Target, V-ATPase subunit E from Candidatus Bathyarchaeota archaeon (possibly one domain of it): MSKSTMDLEANLIERVIEQRNKLLEDAENKVRTIKRSGVEEVARILANSEAEILSMIGSDLNATRDRIIGAAQLEGRKVILLTRQSILVGIFDKVLERLQGVAMGGEATVDKGRVLISLITEAATAIGGEEFIISANKADLEYLEKNLGNIHMALKKSIGEIRISVDSDPLNVVGGVVVRNSDGNKTYHNTFEGRLANVRARLESEIAENLGVL
Starting binder, a 68-residue minibinder: MTKEEFELVMASYDQQITAAEGLIKEIEDNDDPSGGEEFDKLILQFVKELSIKSKKEERDKYYKENGL

The two are predicted to dock like this:
């Protein structure tokens, strides 16, 4: 498999850093403009006043300039944070729409069977044991039941001798699986929604860490 | 100074788009996917694709509204 093909498919941490850098650059530009305006205002007032008035006004103008600059810096940070959140919300809404397409078999480049086998394998490995019950939405249950032999063979190759059964009661999820052991005391949720939420949470944490929490 | 501000914003869009198009390698080089990690890579690929598309649309809209 070509590294250039793999390089094109994922690097969300780098995307987050890029978005942060863009937002920081925009905010820094705004702060620089506001600071310049404050300095120019001070200069104009001093040019219009006599020596004694300029000395008093100079002290008051320095304090006023510092307050204006401080307020502008705080407002710039708010703009960065709000813009970042708006971008993330919009992107993740669209990602969910594409994941719905994966679940319905509409993404030509995504093998639904491989996705399900991968999620089941991870869940079963995490739970441990030899017997598992798989729950899924209605469409995935139909796929699992039709292909159960092939799926069992793939899982046997990955995690050894195990027994699987499919819970006929469908889940109300976009896609993915919930796996439990036969005793029912261990459950692993590997739904599309759950994986998406985890990825989003990690990206938000990376952005906060890289920007420095105010 | 609208022209200078416009040029700075356009350069910023171009730089970010170029960087995004070039920034995949570190994750792919170190990737030994387990089952769930393979699905997370798909999510990250969708995020990347949608983010680049969104940024290009913003650049094009900004140019149309502020360019000659």
């Amino acid at each position: 498999m070509s590294k250039s093909t793999m390089d094109l498919e994922a690097n969300l941490i780098e995307r987050v850093i890029e978005q942060r850098n863009k937002l920081l650059e925009d905010a820094e530009n705004k702060v620089r403009t506001i600071k310049r305006s404050g300095v120019e205002e001070v200069a104009r007032i001093l040019a219009n006043s006599e020596a004694e008035i300029l000395s008093m006004i100079g002290s008051d103008l320095n304090a006023t300039r510092d307050r204006i600059i401080g307020a502008a810096q705080l407002e710039g940070r708010k703009v960065i944070l709000l813009t970042r959140q708006s971008i993330l919300v919009g992107i993740f809404d669209k990602v969910l729409e594409r994941l719905q397409g994966v679940a319905m078999g509409g993404e030509a480049t995504v093998d639904k069977g491989r996705v399900l086998i991968s999620l089941i394998t991870e869940a079963a490995t995490a739970i441990g044991g030899e017997e598992f019950i798989i729950s899924a939405n209605k469409a995935d249950l139909e796929y699992l039941e039709k292909n159960l032999g092939n799926i069992h063979m793939a899982l046997k190759k990955s995690i050894g001798e195990i027994r699987i059964s499919v819970d006929s009661d469908p889940l109300n999820v976009v896609g993915g699986v919930v796996v439990r052991n036969s005793d029912g005391n261990k459950t692993y949720h590997n739904t599309f929604e759950g994986r998406l939420a985890n990825v989003r949470a990690r990206l938000e944490s990376e952005i906060a860490e890289n920007l420095g929490v105010l | 100074m609208t022209k200078e501000e416009f040029e700075l914003v356009m350069a910023s869009y171009d730089q970010q788009i170029t960087a995004a198009e070039g920034l995949i390698k570190e994750i792919e080089d170190n990737d030994d996917p387990s089952g769930g990690e393979e699905f997370d890579k798909l999510i990250l690929q969708f995020v990347k694709e949608l983010s680049i598309k969104s940024k290009k649309e913003e650049r094009d809209k900004y140019y149309k509204e502020n360019g000659l």

All structures here are modeled, and every effect on binding is a computed estimate that no experiment has tested.

## Trial 1: E28K/I43Y/Q45F

What happens when the binder's Glu28, on helix 1, becomes lysine while Ile43 and Gln45, on helix 2, become tyrosine and phenylalanine?

The triple replacement is predicted to bind more weakly than the starting design, which therefore remains the template. Neither version has a modeled position firm enough to assign contacts, before or after. The trial shows only that reversing one charge and adding two aromatic rings does not help as a set. It cannot say which replacement matters.

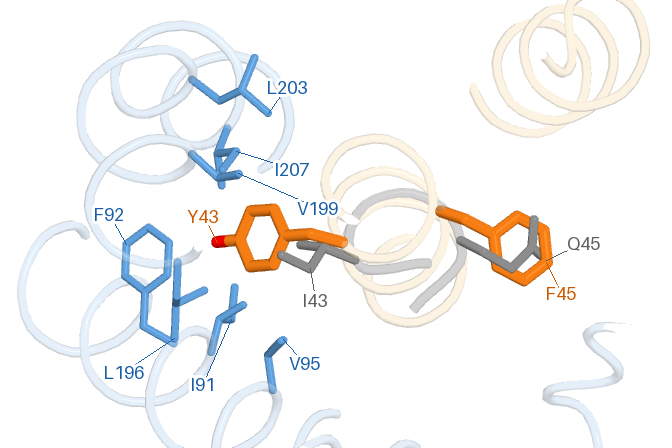
Close-up of I43Y and Q45F, with the old binder laid onto the new pose: old side chains gray, new ones orange, and target residues blue, including Ile91, Val95, Leu196 and Val199. These views use one predicted model apiece and draw its polar contacts as dashes; only those that persist from model to model count as bonds in the text.

## Trial 2: F39E

Can the binder's Phe39, on helix 2, give way to glutamate?

With this single replacement, the binder is predicted to bind more weakly, and the template stays as it was. The placement is again too uncertain for a contact-by-contact account. The change itself is drastic, swapping a large, greasy ring for a charged chain, and a likely reason for the loss is that this position prefers to be buried among nonpolar neighbors.

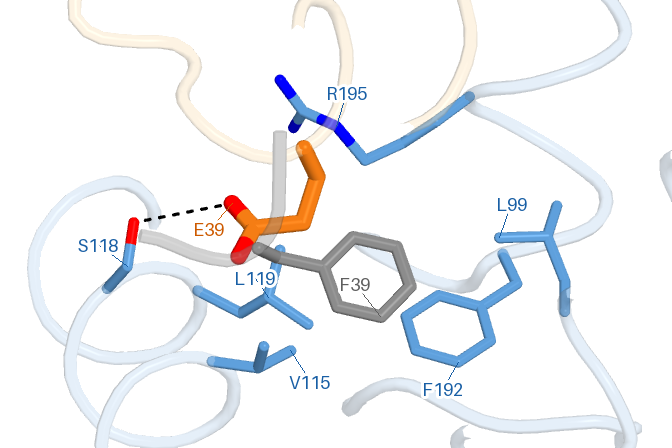
Close-up of F39E, with target residues Leu99, Val115, Leu119, Phe192 and Arg195 drawn.

## Trial 3: I24V/L42F/L50F

Does it help to trim Ile24 on helix 1 to valine and enlarge both Leu42 and Leu50 on helix 2 to phenylalanine?

The trio is predicted to bind more weakly, so none of it is carried forward. All three replacements keep the side chains nonpolar, which means that greasiness alone does not secure a gain; size and shape may matter too. With no dependable contacts in either model, the loss cannot be assigned to any one position.

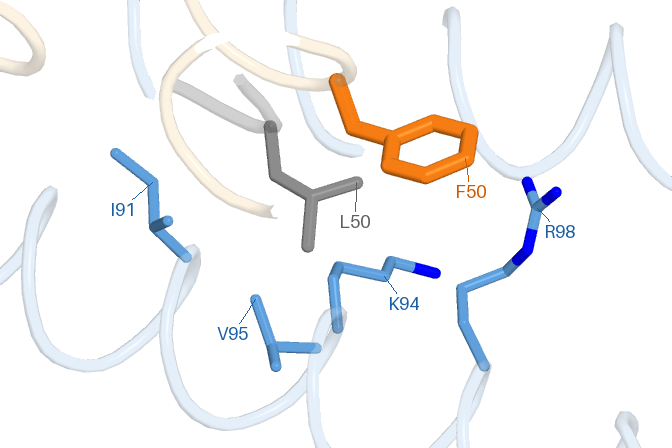
Close-up of L50F, with target residues Ile91, Lys94, Val95 and Arg98 drawn.

## Trial 4: S51T

What does one extra methyl group do at Ser51, on helix 2?

S51T is predicted to bind more tightly, and it becomes part of the template. The serine had no reliably placed contact; the threonine just grazes the target's Ile91. The added methyl probably suits that nonpolar neighbor, although so light a touch is thin evidence for the whole effect.

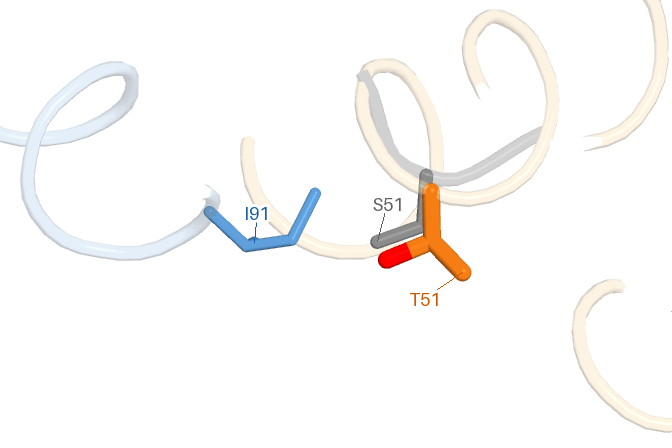
Close-up of S51T, with the old binder laid onto the new pose and target residue Ile91 drawn.

## Trial 5: E5L/Q16R

Both of these sites are on helix 1: what if Glu5 becomes leucine and Gln16 becomes arginine?

The pair is predicted to bind more weakly, and the template keeps Glu5 and Gln16. Neither residue holds a lasting contact with the target before or after the change, but the binder's position shifts. The contacts do not explain the result, nor do they separate the new greasy chain from the new positive charge.

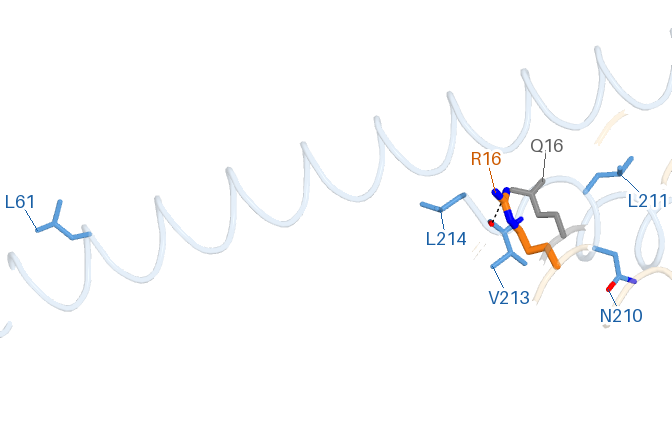
Close-up of Q16R, with target residues Leu61, Asn210, Leu211, Val213 and Leu214 drawn.

## Trial 6: L50H

How does the binder's Leu50, on helix 2, fare as histidine?

L50H is predicted to bind far more weakly, and leucine stays. In the template, Leu50 rests against the target's Lys94, Val95 and Arg98. With histidine, the model no longer settles on a dependable placement. A polar ring probably makes a poor substitute for a greasy chain here, and since this is the only replacement, the large predicted loss belongs to it.

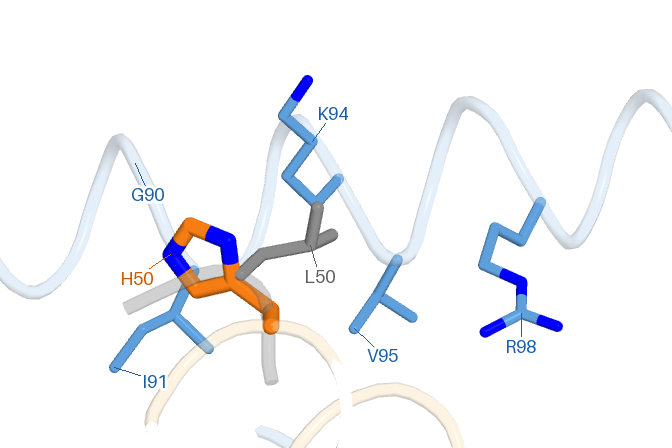
Close-up of L50H, with target residues Gly90, Ile91, Lys94, Val95 and Arg98 drawn.

## Trial 7: S12L/F46E/L50Y

Suppose Ser12 on helix 1 becomes leucine, while Phe46 and Leu50 on helix 2 become glutamate and tyrosine. What then?

Together they are predicted to bind far more weakly, and the template is unchanged. Phe46 had been lying against Val95, Arg98, Leu99, Val102 and Glu107 of the target, and Leu50 against Lys94, Val95 and Arg98; Ser12 had no steady partner. The new model gives no reliable placement. One plausible contributor is Glu46, which would bring a negative charge toward the target's own Glu107, but the three effects cannot be separated.

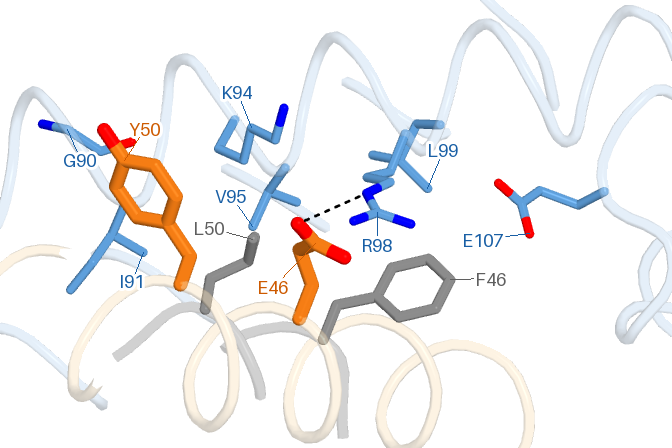
Close-up of F46E and L50Y, with target residues Lys94, Val95, Arg98, Leu99 and Glu107 among those drawn.

## Trial 8: D29N/L50A/Y63N

Can Leu50 shrink to alanine if Asp29, on helix 1, and Tyr63, on helix 2, both become asparagine?

There is no clear predicted change in binding, and the template is kept. Ala50 retains only slight contact with the target's Ile91, Lys94 and Val95, as expected of a much smaller side chain. Positions 29 and 63 have no steady contact in either version. Because the pose also moves, the contacts do not reveal what makes up for the lost packing, if anything specific does.

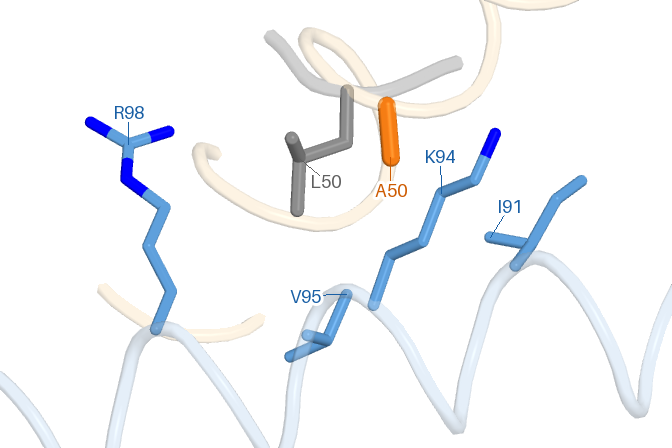
Close-up of L50A, with target residues Ile91, Lys94, Val95 and Arg98 drawn.

## Trial 9: I43F

Would a ring serve better than the branched chain of Ile43, on helix 2?

I43F is predicted to bind far more weakly, so isoleucine stays. It sits against the target's Leu99, Arg195, Leu196 and Val199, whereas the phenylalanine version has no dependable placement. Both side chains are nonpolar, so the likelier problem is the ring's greater size. This single replacement isolates the effect to position 43.

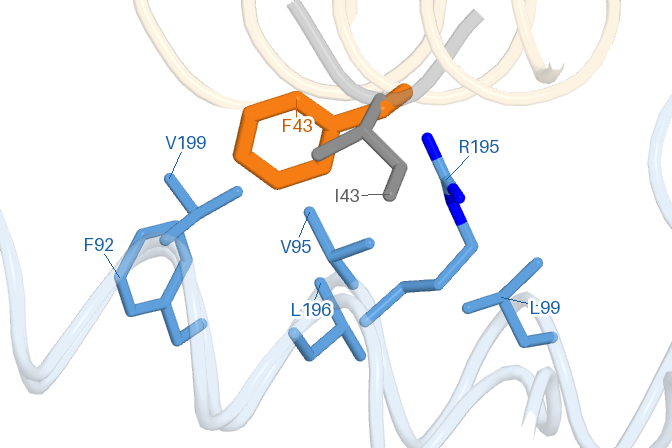
Close-up of I43F, with target residues Phe92, Val95, Leu99, Arg195, Leu196 and Val199 drawn.

## Trial 10: A19I/Q45K/V47I

What if Ala19 on helix 1 and Val47 on helix 2 both become isoleucine, and Gln45 on helix 2 becomes lysine?

This set is predicted to bind more tightly, and all three replacements enter the template. Ile19 gains contact with the target's Ile80, Thr83 and Arg84, where alanine had none that lasted. Ile47 meets Ile91 and Phe92, whereas Val47 met Phe92 and Leu203. Lys45 only brushes Thr109. The larger nonpolar surface may help, but the pose is a different one, and credit has to be shared.

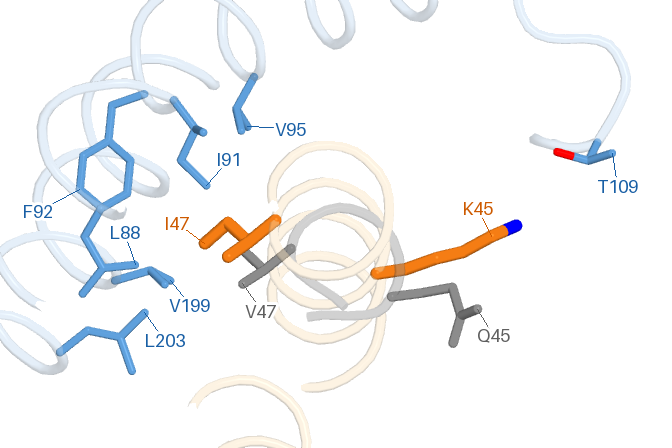
Close-up of V47I and Q45K, with target residues Ile91, Phe92, Thr109 and Leu203 among those drawn.

## Trial 11: G36D/I43L/L50V

All three sites here are on helix 2: how does the binder respond when Gly36 becomes aspartate, Ile43 leucine and Leu50 valine?

It is predicted to bind far more weakly, and the template stands. Gly36 had used its backbone to hydrogen-bond with the target's Glu122 and Arg195; Asp36 merely grazes Ser118. Leu43 keeps Leu196 and Val199 but loses Leu99 and Arg195, and Val50 keeps Lys94 but loses Val95. An acid near Glu122 may be unwelcome, though the shifted pose and the two other replacements leave the cause shared.

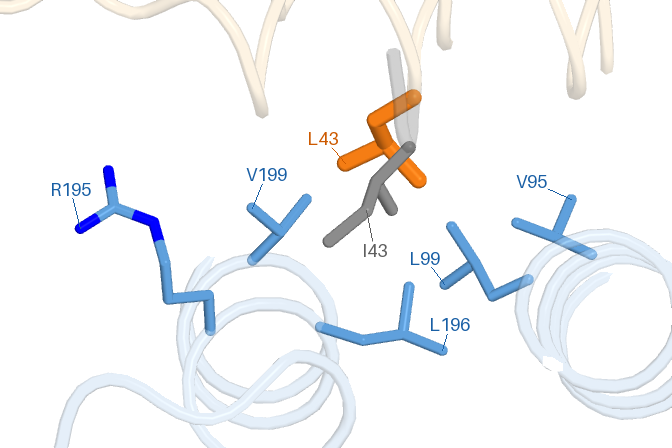
Close-up of I43L, with target residues Val95, Leu99, Arg195, Leu196 and Val199 drawn.

## Trial 12: A20P/S54V

What comes of placing proline at Ala20, on helix 1, and valine at Ser54, on helix 2?

The pair is predicted to bind more tightly, and both replacements join the template. Pro20 rests against the target's Leu203, where Ala20 had lightly touched Ile87. Val54 gives up serine's hydrogen bond to Lys94 but lies against both Ile91 and Lys94. Added nonpolar contact is a reasonable explanation, although the pose shifts and neither replacement is tested alone.

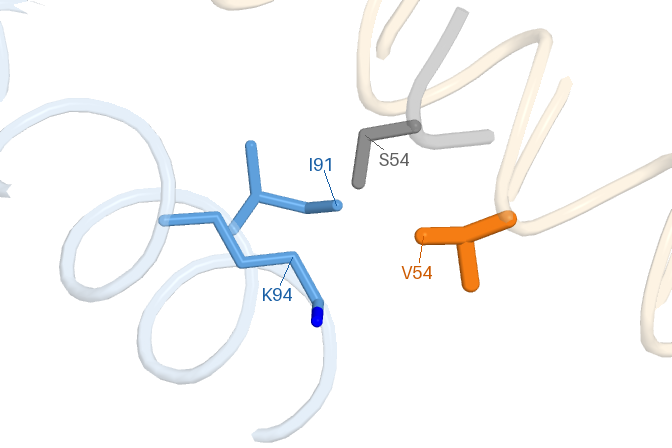
Close-up of S54V, with the old binder laid onto the new pose and target residues Ile91 and Lys94 drawn.

## Trial 13: S12A/K48Y/L50H

Does histidine at position 50 do any better when Ser12, on helix 1, becomes alanine and Lys48, on helix 2, becomes tyrosine?

The trio is predicted to bind more weakly, and the template does not change. Ala12 loses serine's hydrogen bond and packing with the target's Arg84. Tyr48 gains contact with Ile80, while His50 touches Ile91 and Lys94 but no longer Val95. Polar histidine may again suit this site less well than leucine, but the pose moves and the cause remains shared.

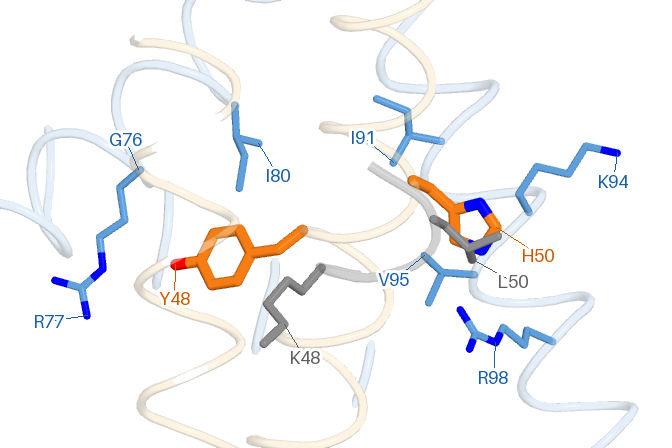
Close-up of L50H and K48Y, with target residues Ile80, Ile91, Lys94 and Val95 among those drawn.

## Trial 14: S12A/L23K/N30D

And if S12A is instead paired with lysine at Leu23, on helix 1, and aspartate at Asn30, in the loop?

This combination is predicted to bind more tightly, and it is carried forward. Ala12 again gives up Ser12's hydrogen bond to Arg84, but now lies against the target's Ile80 and Thr83. Lys23 contacts Leu203 in place of Arg202, and Asp30, like Asn30, has no steady contact. Nearby, the binder's Leu8 gains Gly76, Val79 and Ile80. This extra nonpolar packing may outweigh the lost hydrogen bond, though no single replacement can claim the gain.

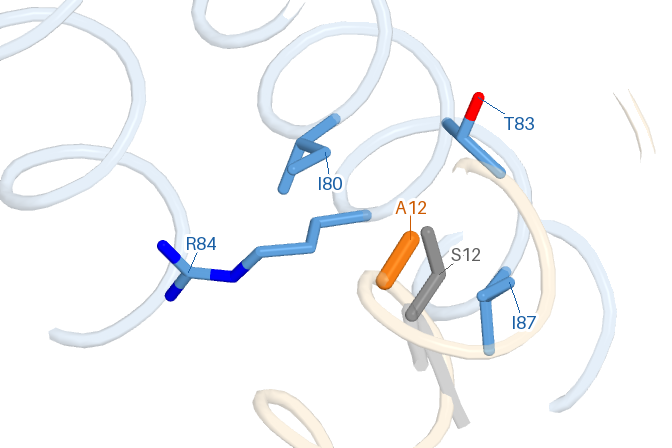
Close-up of S12A, with target residues Ile80, Thr83, Arg84 and Ile87 drawn.

## Trial 15: F39Y

Can Phe39, on helix 2, tolerate a single added hydroxyl?

F39Y is predicted to bind more weakly, and phenylalanine is retained. Tyr39 still meets the target's Leu99, Leu119, Phe192 and Arg195, but contact with Val115 is gone. The likely cost is placing a polar group in largely nonpolar surroundings, which also fits the poor showing of glutamate here.

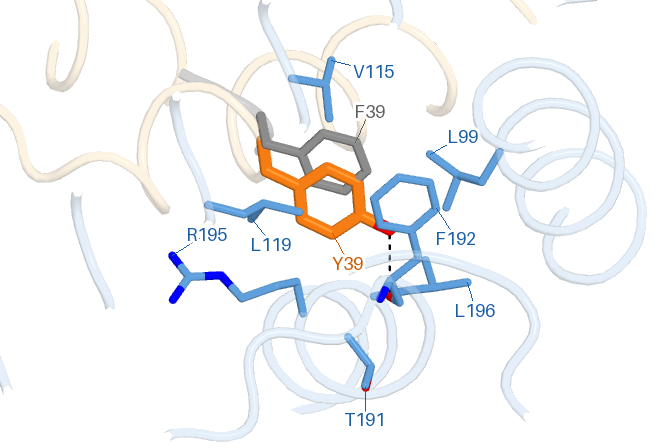
Close-up of F39Y, with target residues Leu99, Val115, Leu119, Phe192 and Arg195 among those drawn.

## Trial 16: F46Y

Does the same added hydroxyl matter at Phe46, further along helix 2?

Here predicted binding is essentially unchanged, and the template keeps phenylalanine. Tyr46 maintains its packing with the target's Arg98, Leu99 and Val102 and forms a hydrogen bond to Glu107. Meanwhile, the binder's Leu50 loses its contact with Arg98. These small gains and losses may roughly cancel.

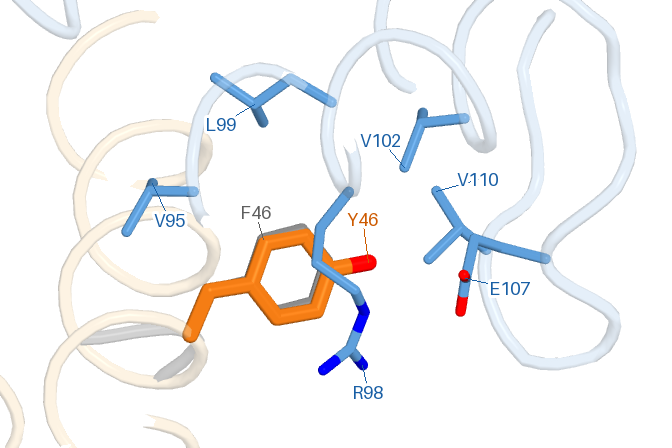
Close-up of F46Y, with target residues Val95, Arg98, Leu99, Val102, Glu107 and Val110 drawn.

## The resulting design

Which design is the overall best? It is the template left by trial 14, carrying S12A/A19I/A20P/L23K/N30D/Q45K/V47I/S51T/S54V. It is predicted to bind far more tightly than the starting design, and its modeled interface is confident.

Final binder: MTKEEFELVMAAYDQQITIPEGKIKEIEDDDDPSGGEEFDKLILKFIKELTIKVKKEERDKYYKENGL

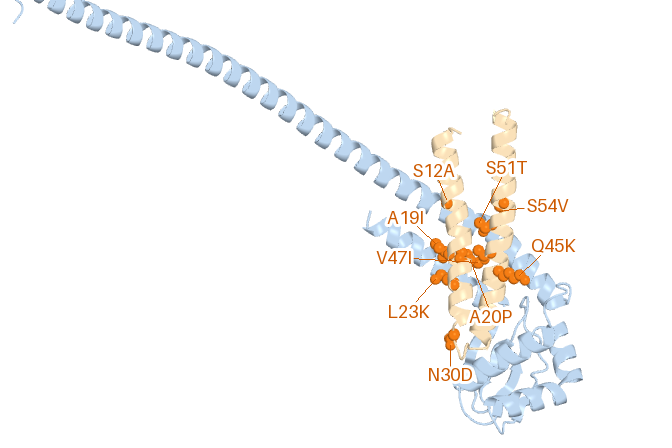
The whole final complex, with the target pale blue, the binder pale orange, and side chains that differ from the starting design shown as orange spheres.

## What the target favors

What does this target want from a binder? The predictions favor a nonpolar stripe along helix 2. Phe39 should stay an unadorned aromatic ring among the target's Leu99, Val115, Leu119 and Phe192; both tyrosine and glutamate fare worse alone. Ile43 should stay isoleucine against Leu99, Leu196 and Val199: phenylalanine is clearly costly, while tyrosine and leucine appear only in losing combinations.

Leucine is the safest choice at position 50, beside Lys94, Val95 and Arg98. Histidine alone is strongly disfavored, and no tested alternative improves on leucine, although alanine is tolerated in one combination. Position 46 accepts phenylalanine or tyrosine; glutamate near the target's Glu107 looks risky, but it was tried only with other replacements.

Polar contacts frame this stripe. In the final model, Asp40 forms salt bridges with the target's Arg195 and Arg202, and Glu49 forms one with Arg98, so acids suit these spots. Gly36 offers its backbone to Glu122 and Arg195, and is best left alone.

On helix 1, small or nonpolar side chains at positions 8, 11 and 12 suit the surface around Ile80, while Gln15 and Gln16 hydrogen-bond to Arg84. The gains involving positions 12, 19, 20, 23, 30, 45, 47 and 54 came in groups, so their individual worth remains open. Only S51T improves the prediction on its own.